Antibody Fv designs against S23 ribosomal protein

A lone tryptophan marks this site on S23 ribosomal protein, a largely helical surface rich in lysine and glutamate. All structures were computed, and every binding outcome is a prediction drawn from them rather than a measurement.

Target: MDNLLVWKKAHELTLKIYEATKDFPRDELFGLTSQMRRASTSIPCNIVEGKARGSSKEFKRFLLIARGSLEELKYQIMLSKDLNYIDEEKHDVLQEKAKEVGRLLNGLMVSVDKSGK

Starting Fv: VH: EVKLEESGGGLVQPGGSMKLSCAASGFTFRYYIFDWVRQSPEKGLEWVAEIFPFFQPDAIHYAESVKGRFTVSRDDSKSSVYLQMNSLRAEDTGIYYCSGGASDYWGQGTLVTVSA VL: QVVLTQSPGIMSASPGEKVTITCSASSSVYSMYWFQQKPGTSPKLWIYSTSALASGVPARFRGSGSGTSYSLTISRMEAEDAATYYCQQEESETITFGGGTKLEIK

Predicted structure:
Amino acid sequence: MDNLLVWKKAHELTLKIYEATKDFPRDELFGLTSQMRRASTSIPCNIVEGKARGSSKEFKRFLLIARGSLEELKYQIMLSKDLNYIDEEKHDVLQEKAKEVGRLLNGLMVSVDKSGK
Amino acid sequence: EVKLEESGGGLVQPGGSMKLSCAASGFTFRYYIFDWVRQSPEKGLEWVAEIFPFFQPDAIHYAESVKGRFTVSRDDSKSSVYLQMNSLRAEDTGIYYCSGGASDYWGQGTLVTVSA
Amino acid sequence: QVVLTQSPGIMSASPGEKVTITCSASSSVYSMYWFQQKPGTSPKLWIYSTSALASGVPARFRGSGSGTSYSLTISRMEAEDAATYYCQQEESETITFGGGTKLEIK
């Protein structure tokens, strides 16, 4: 299974999160801004690290970590809207990108299970 | 803010070669994925090639119609993407666009005409 | 590779009319992207990830679908919506576009 598409979409989401958080209040620099950037970067990083481990069992373990970070990020995107740091349009774009990453992660995990390495 | 500008198009004979350039202005260039997309009246929009950031150096993809003839490359120090086109055919005629940022940014395009 | 078939190829709509453009995929895809292009300009990303409107896209636009069947809908046609619309997908490390739908105002 080639995981490059999942990584591509996770990376693009991460760049969008950095762009969106640039306008957050300075009070959030070490709060929500830092947390969202960390959660978003964790997704592509775990995909790369899991692939580098070389076994399907280890790969799936890292993909589960990536999915956990994705769910944390989805909450933080919603919180950003509720705090009025992003508008509805930006929120919807980020959530749909996050959902796309989730679908791809789930598909990759199914493929990894079938390979049985 | 990323801005993209293509250059290097023009008239070329079949079997000839041409190199297109895409200059980006913006401080995040080296992290972005870039695509070449061409357009003709006959085929509409047709994806040509895609190149990944420096930490994915083997992630370079081509449309089947251009494989073996075209080479995409990037130079992060110059904030530029290139498309080397060899063995050009009449069906390669079109407007060539550079696209980046998950298709958020597009250049104005450069016209390539392959004609005897 | 996944072939995208758009329907119709050309259509006209009066101001205020509901417009639906379809995009059919030869195999299941995870999401669909839509581009708007007006003559003499570059394509613009219009709809992300099946249903999210790009920045500045009017709320009268809607994207929907799953699997092999996707659509772009304009609830009330405006003159400025006259353009060619392309669907686009990405599977198996390839990107493909639909053939386009030219939408004209009556």

HC and LC denote the binder's heavy and light chains, each numbered sequentially; residues without a chain label belong to the target. The best design so far, beginning with the starting Fv, was the incumbent.

Trial 1. HC Q56->M/LC S49->D replaced a glutamine lying against W7 and a serine that touched E96 and hydrogen-bonded to E100. After these swaps, the binder showed a predicted gain in affinity and became the incumbent. HC M56 stayed on W7, while LC D49 formed a salt bridge with R103 despite sitting near E100. Either the greasier side chain or the new charge pair may have helped.

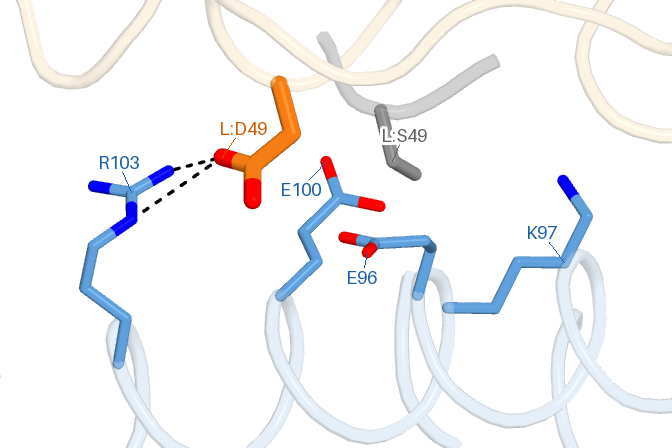
LC S49->D near E96, E100 and R103, with the old side chain gray, the new one orange and target residues blue. These views use one predicted model apiece and draw its polar contacts as dashes; some don't hold up in repeat predictions, and the text doesn't count them.

Trial 2. HC Y105->I/LC Y30->G/LC S31->A changed, in order, a tyrosine grazing K16 and E19, another contacting M1, L5 and L104, and a serine grazing R103. With these included, the binder was predicted to underperform the incumbent badly. HC I105 made no lasting contact, and both new LC residues only brushed R103. Stripping the ring from a hydrophobic patch plausibly contributed.

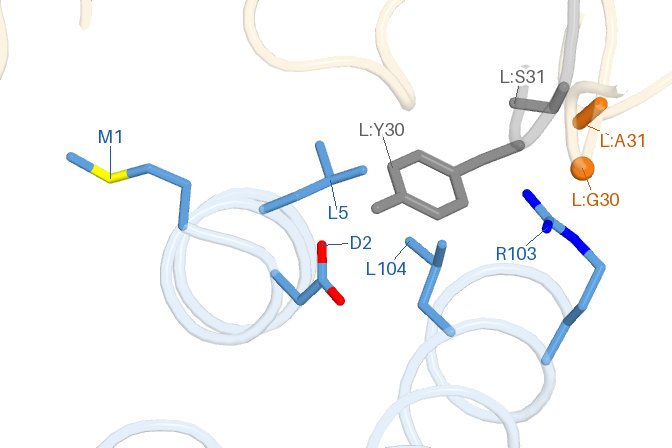
LC Y30->G/LC S31->A with M1, L5, R103 and L104.

Trial 3. HC P53->D/LC Y48->F altered a proline that skimmed H11 and a framework tyrosine resting on E96 and K97. In short, the prediction was much worse. No reliable pose emerged, so contacts could not explain it; losing the proline may have disturbed CDR-H2.

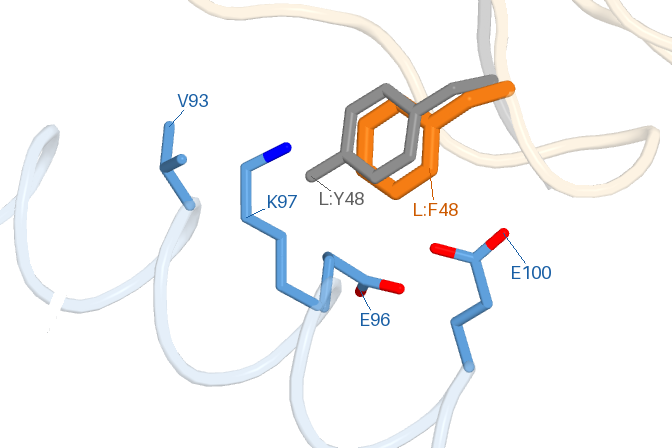
LC Y48->F overlaid on the earlier pose, beside V93, E96 and K97.

Trial 4. LC A52->G removed a methyl group that sat against E96. Introducing it raised predicted binding, and the variant became the incumbent. The glycine hardly reached E96, but LC Y48 gained contact with V93 and LC Y30 hydrogen-bonded to E100. The extra room may have let neighbouring residues settle onto the helix.

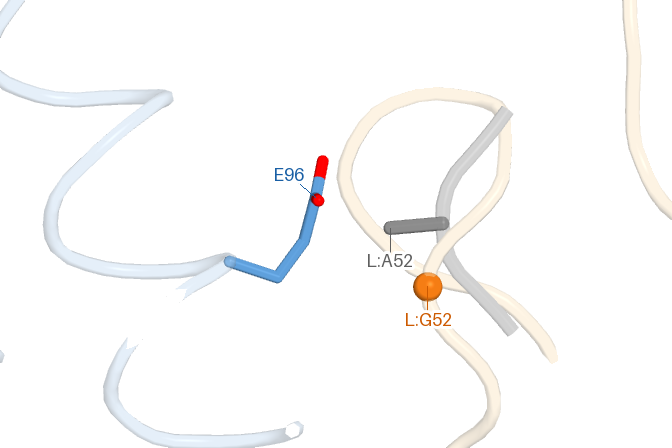
LC A52->G next to E96.

Trial 5. HC D104->G/LC G52->I replaced the aspartate paired with K16 and the glycine just off E96. The computed outcome for engagement of the target was a large loss. The complex could not be placed with confidence. Deleting a salt bridge and adding branched bulk were both plausible causes.

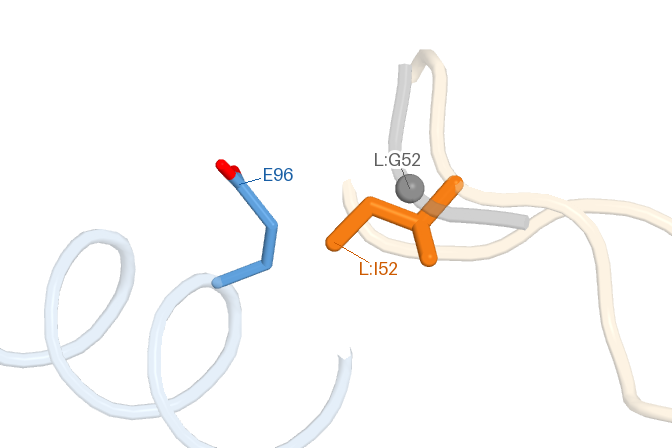
LC G52->I next to E96.

Trial 6. HC A102->S/LC E93->D changed an alanine nestled against E12 and a glutamate near the like-charged D2. After this pair, modelled affinity fell below the incumbent's. HC S102 hydrogen-bonded to E12 and LC D93 had no stable partner. LC Y30 lost L5 and E100, which perhaps outweighed the new bonding.

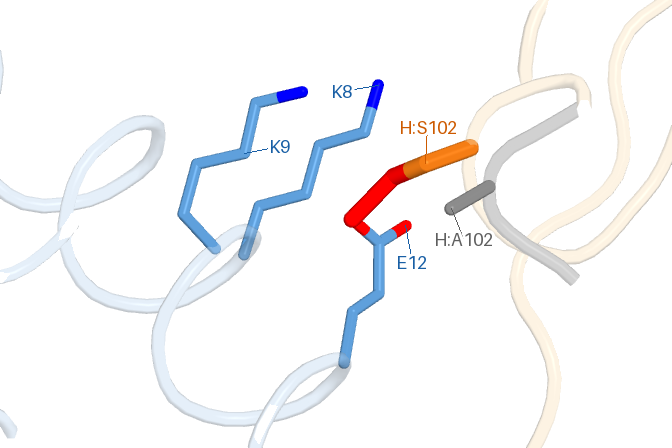
HC A102->S with K8, K9 and E12.

Trial 7. HC M56->V/HC A59->L/LC Y30->M replaced the methionine on W7, an alanine grazing L4, and the tyrosine spanning L5, E100 and L104. Carrying all three, the binder was expected to trail the incumbent by far. HC V56 kept W7 and HC L59 reached L4. LC M30 held L104 and made a backbone hydrogen bond with R103, but gave up L5 and E100. The damage could not be assigned to one swap.

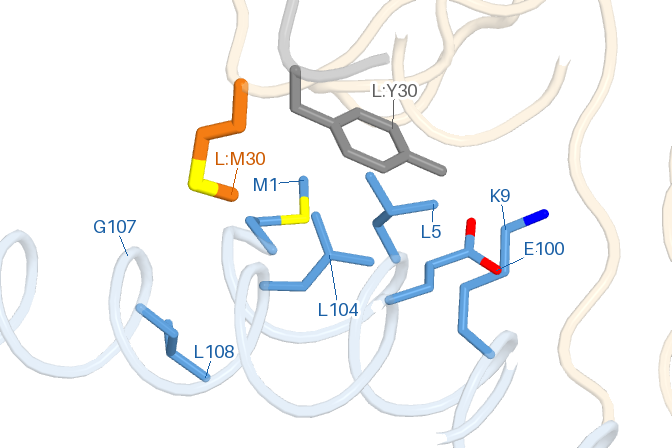
LC Y30->M among M1, L5, E100 and L104.

Trial 8. HC A102->S alone added a hydroxyl to the alanine against E12. In a word, the prediction was worse. The serine hydrogen-bonded to E12, but HC Y32 lost its bond to E19 and LC Y30 again left E100. In this background, one local bond seemed to cost others elsewhere.

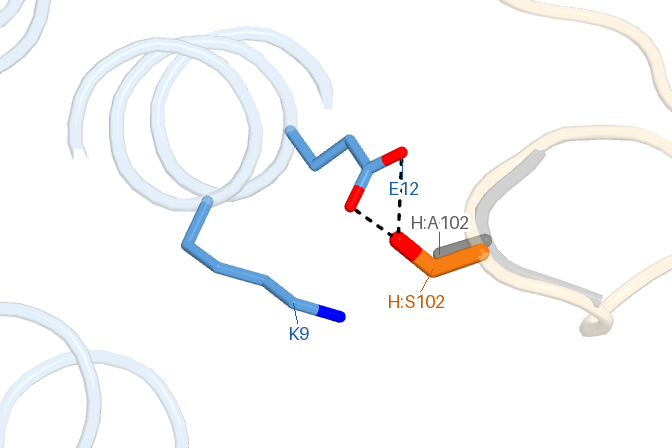
HC A102->S with K9 and E12.

Trial 9. HC A102->Y/LC S55->Q/LC S92->F changed that same alanine, a serine skirting E89 and V93, and a serine with no regular partner. Introducing them sharply lowered predicted binding. HC Y102 lay on E12, LC Q55 only brushed E89 and K90, and LC F92 found no partner. The added bulk bought little, and HC Y32 lost its bond to E19, possibly through crowding.

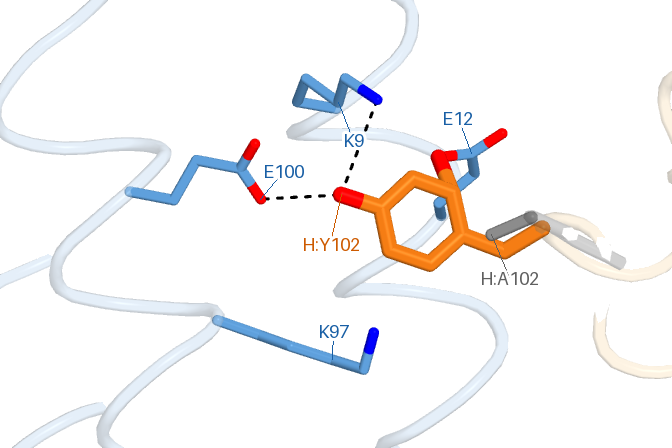
HC A102->Y amid K9, E12, K97 and E100.

Trial 10. HC A102->K/LC S55->H again replaced the alanine on E12 and the serine near E89 and V93. The modelled result for target engagement was a heavy loss. LC H55 hydrogen-bonded to E89, but HC K102 touched E12 without a salt bridge and pressed against K8. Charge repulsion and excess length were likely liabilities.

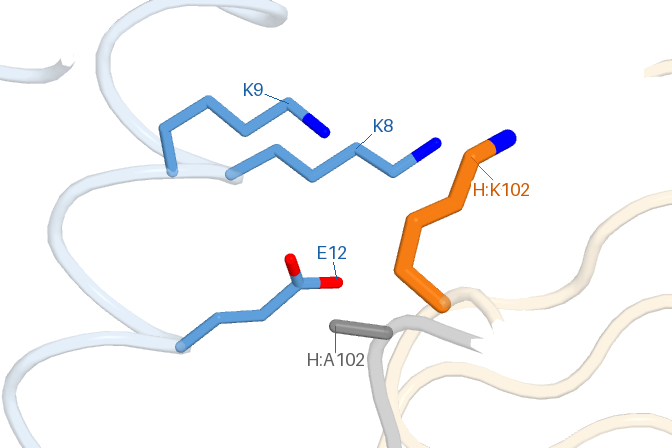
HC A102->K with K8, K9 and E12.

Trial 11. HC F52->Y/HC F55->W/LC Y33->R altered the ring covering L4, W7 and K8, a second ring on W7, and the tyrosine hydrogen-bonded to K9 and E100. After these swaps, predicted affinity dropped far below the incumbent's. HC Y52 kept its contacts, but HC W55 merely grazed W7 and H11. LC R33 lost both bonds and put positive charge beside K9, probably a major cost.

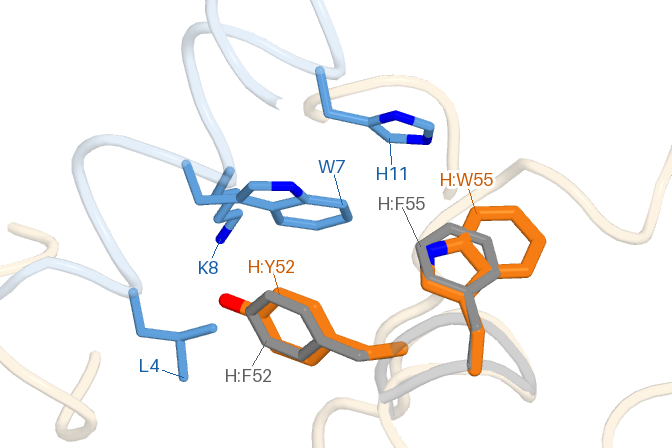
HC F52->Y/HC F55->W around L4, W7, K8 and H11.

Trial 12. HC A102->S/LC Y30->N/LC Y48->F changed the alanine on E12, the tyrosine across L5, E100 and L104, and the tyrosine that lay on V93 and E96 and bonded to the V93 backbone. With these included, the binder was predicted to outbind the incumbent, and replaced it. HC S102 bonded to E12, LC N30 kept only L104, and LC F48 covered V93, E96 and K97. Since the serine had hurt alone, the gain presumably depended on one or both LC swaps. The tolerance of LC F48 also pointed toward HC P53->D as the trouble in trial 3.

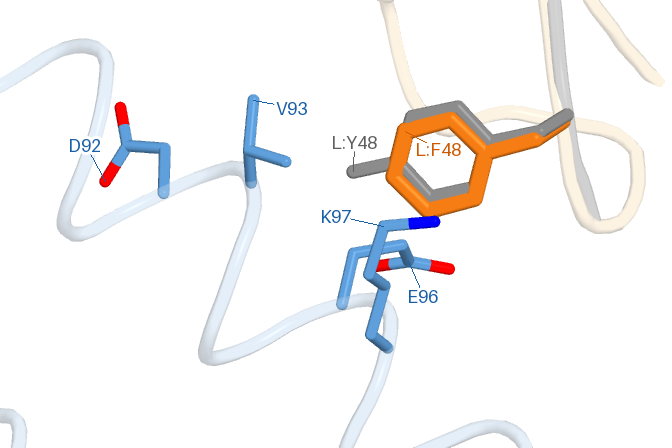
LC Y48->F against V93, E96 and K97.

Trial 13. HC F54->Y/HC F55->L replaced a phenylalanine with no consistent target contact and its neighbour on W7. Summed up, the computed result was worse. Neither new residue engaged the target steadily, and LC N30 slipped off L104. Losing the ring against W7 was the likelier cause.

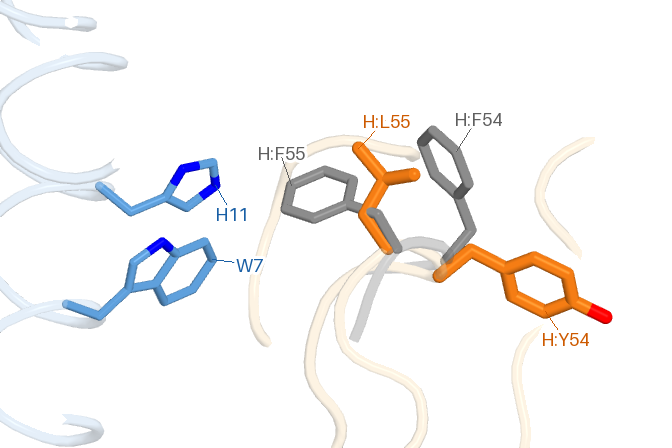
HC F54->Y/HC F55->L near W7 and H11.

Trial 14. HC F34->M/HC F55->L/LC D49->S changed a residue without a steady partner, the ring on W7, and the aspartate that paired with R103 close to E96 and E100. Introducing them left predicted binding about level, and the incumbent stayed. HC M34 remained unengaged, while HC L55 did reach W7 this time. LC S49 hydrogen-bonded to R103, so relief from acidic repulsion may have offset the lost salt bridge.

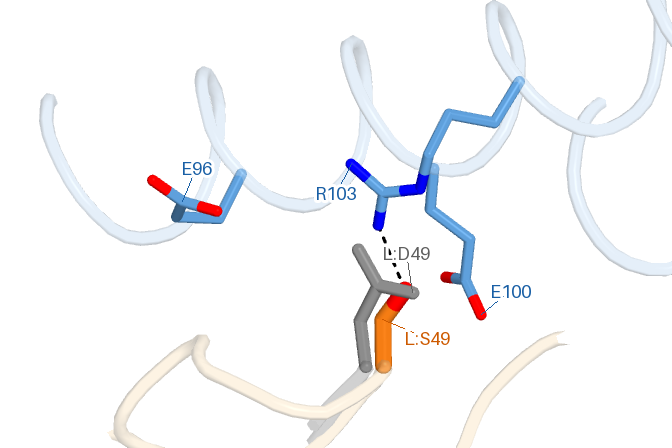
LC D49->S with E96, E100 and R103.

Trial 15. HC F52->R/HC D104->W/LC E90->D replaced the ring over L4, W7 and K8, the partner of K16, and a glutamate that touched L5 and bridged K8 and K9. The predicted outcome for engagement was a severe loss. No dependable pose remained to explain it, though arginine near K8, a deleted charge pair and a shortened acid could each have hurt.

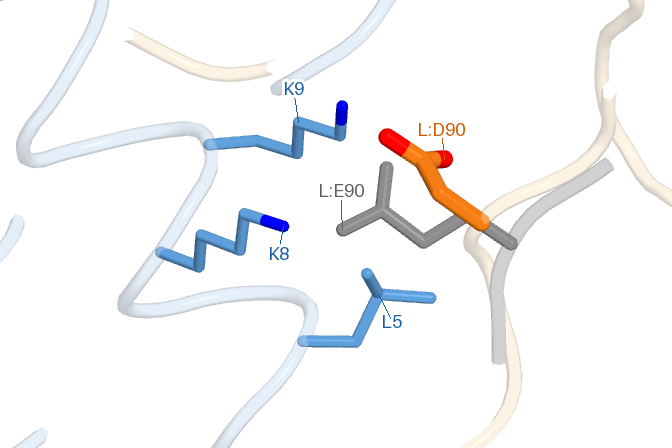
LC E90->D superimposed on the earlier pose, with L5, K8 and K9.

Trial 16. HC F55->L alone exchanged the ring on W7 for an aliphatic side chain. After this swap, the binder lost predicted affinity relative to the incumbent. Leucine had no steady hold on the target, and LC N30 left L104. Across its three appearances, leucine seemed a less reliable partner for W7 than phenylalanine.

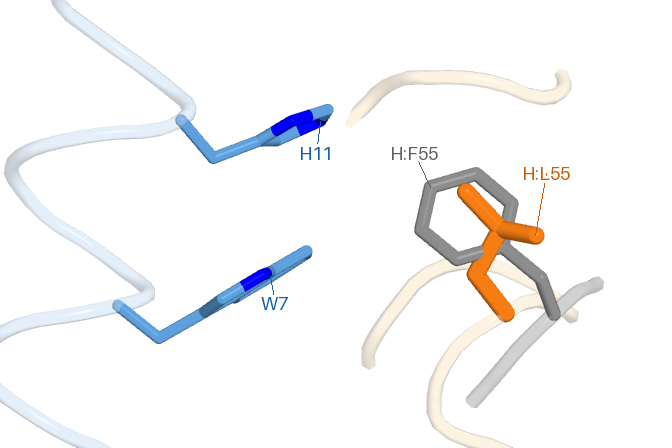
HC F55->L near W7 and H11.

The best design came from trial 12 and carried HC Q56->M/HC A102->S/LC Y30->N/LC Y48->F/LC S49->D/LC A52->G. Its interface was modelled with confidence, and its predicted binding was far better than the starting Fv's.

Final Fv: VH: EVKLEESGGGLVQPGGSMKLSCAASGFTFRYYIFDWVRQSPEKGLEWVAEIFPFFMPDAIHYAESVKGRFTVSRDDSKSSVYLQMNSLRAEDTGIYYCSGGSSDYWGQGTLVTVSA VL: QVVLTQSPGIMSASPGEKVTITCSASSSVNSMYWFQQKPGTSPKLWIFDTSGLASGVPARFRGSGSGTSYSLTISRMEAEDAATYYCQQEESETITFGGGTKLEIK

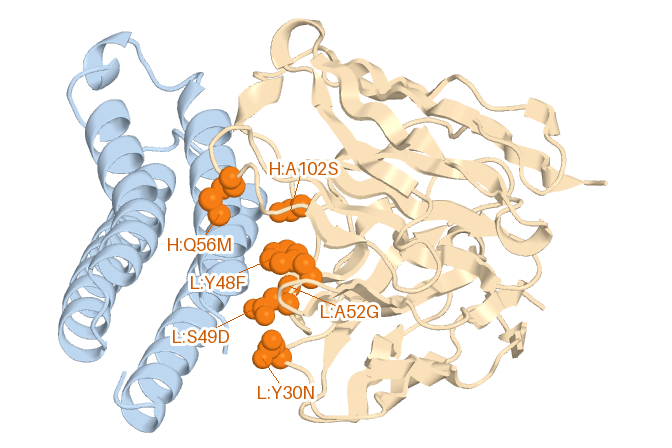
The final complex, with the target pale blue, the binder pale orange and side chains changed from the start as orange spheres.

Overall, the predictions favored hydrophobic cover for W7 from HC F52, HC F55 and HC M56, and acids facing the lysines: HC E50 at K8, LC E90 at K8 and K9, and HC D104 at K16. LC Y33 linked K9 and E100. Along the V93 to R103 stretch, they favored an aromatic at LC 48, glycine at LC 52 and a small polar partner for R103 at LC 49. HC 102 suited a small residue, with serine appearing in a gain only alongside LC N30 and LC F48.

The predictions disfavored leucine at HC 55 and designs with bulk at HC 102 or LC 52, positive charge near K8 and K9, or no aspartate at HC 104. Apart from the leucine, those warnings rested on combined swaps, so the individual causes remained inferences.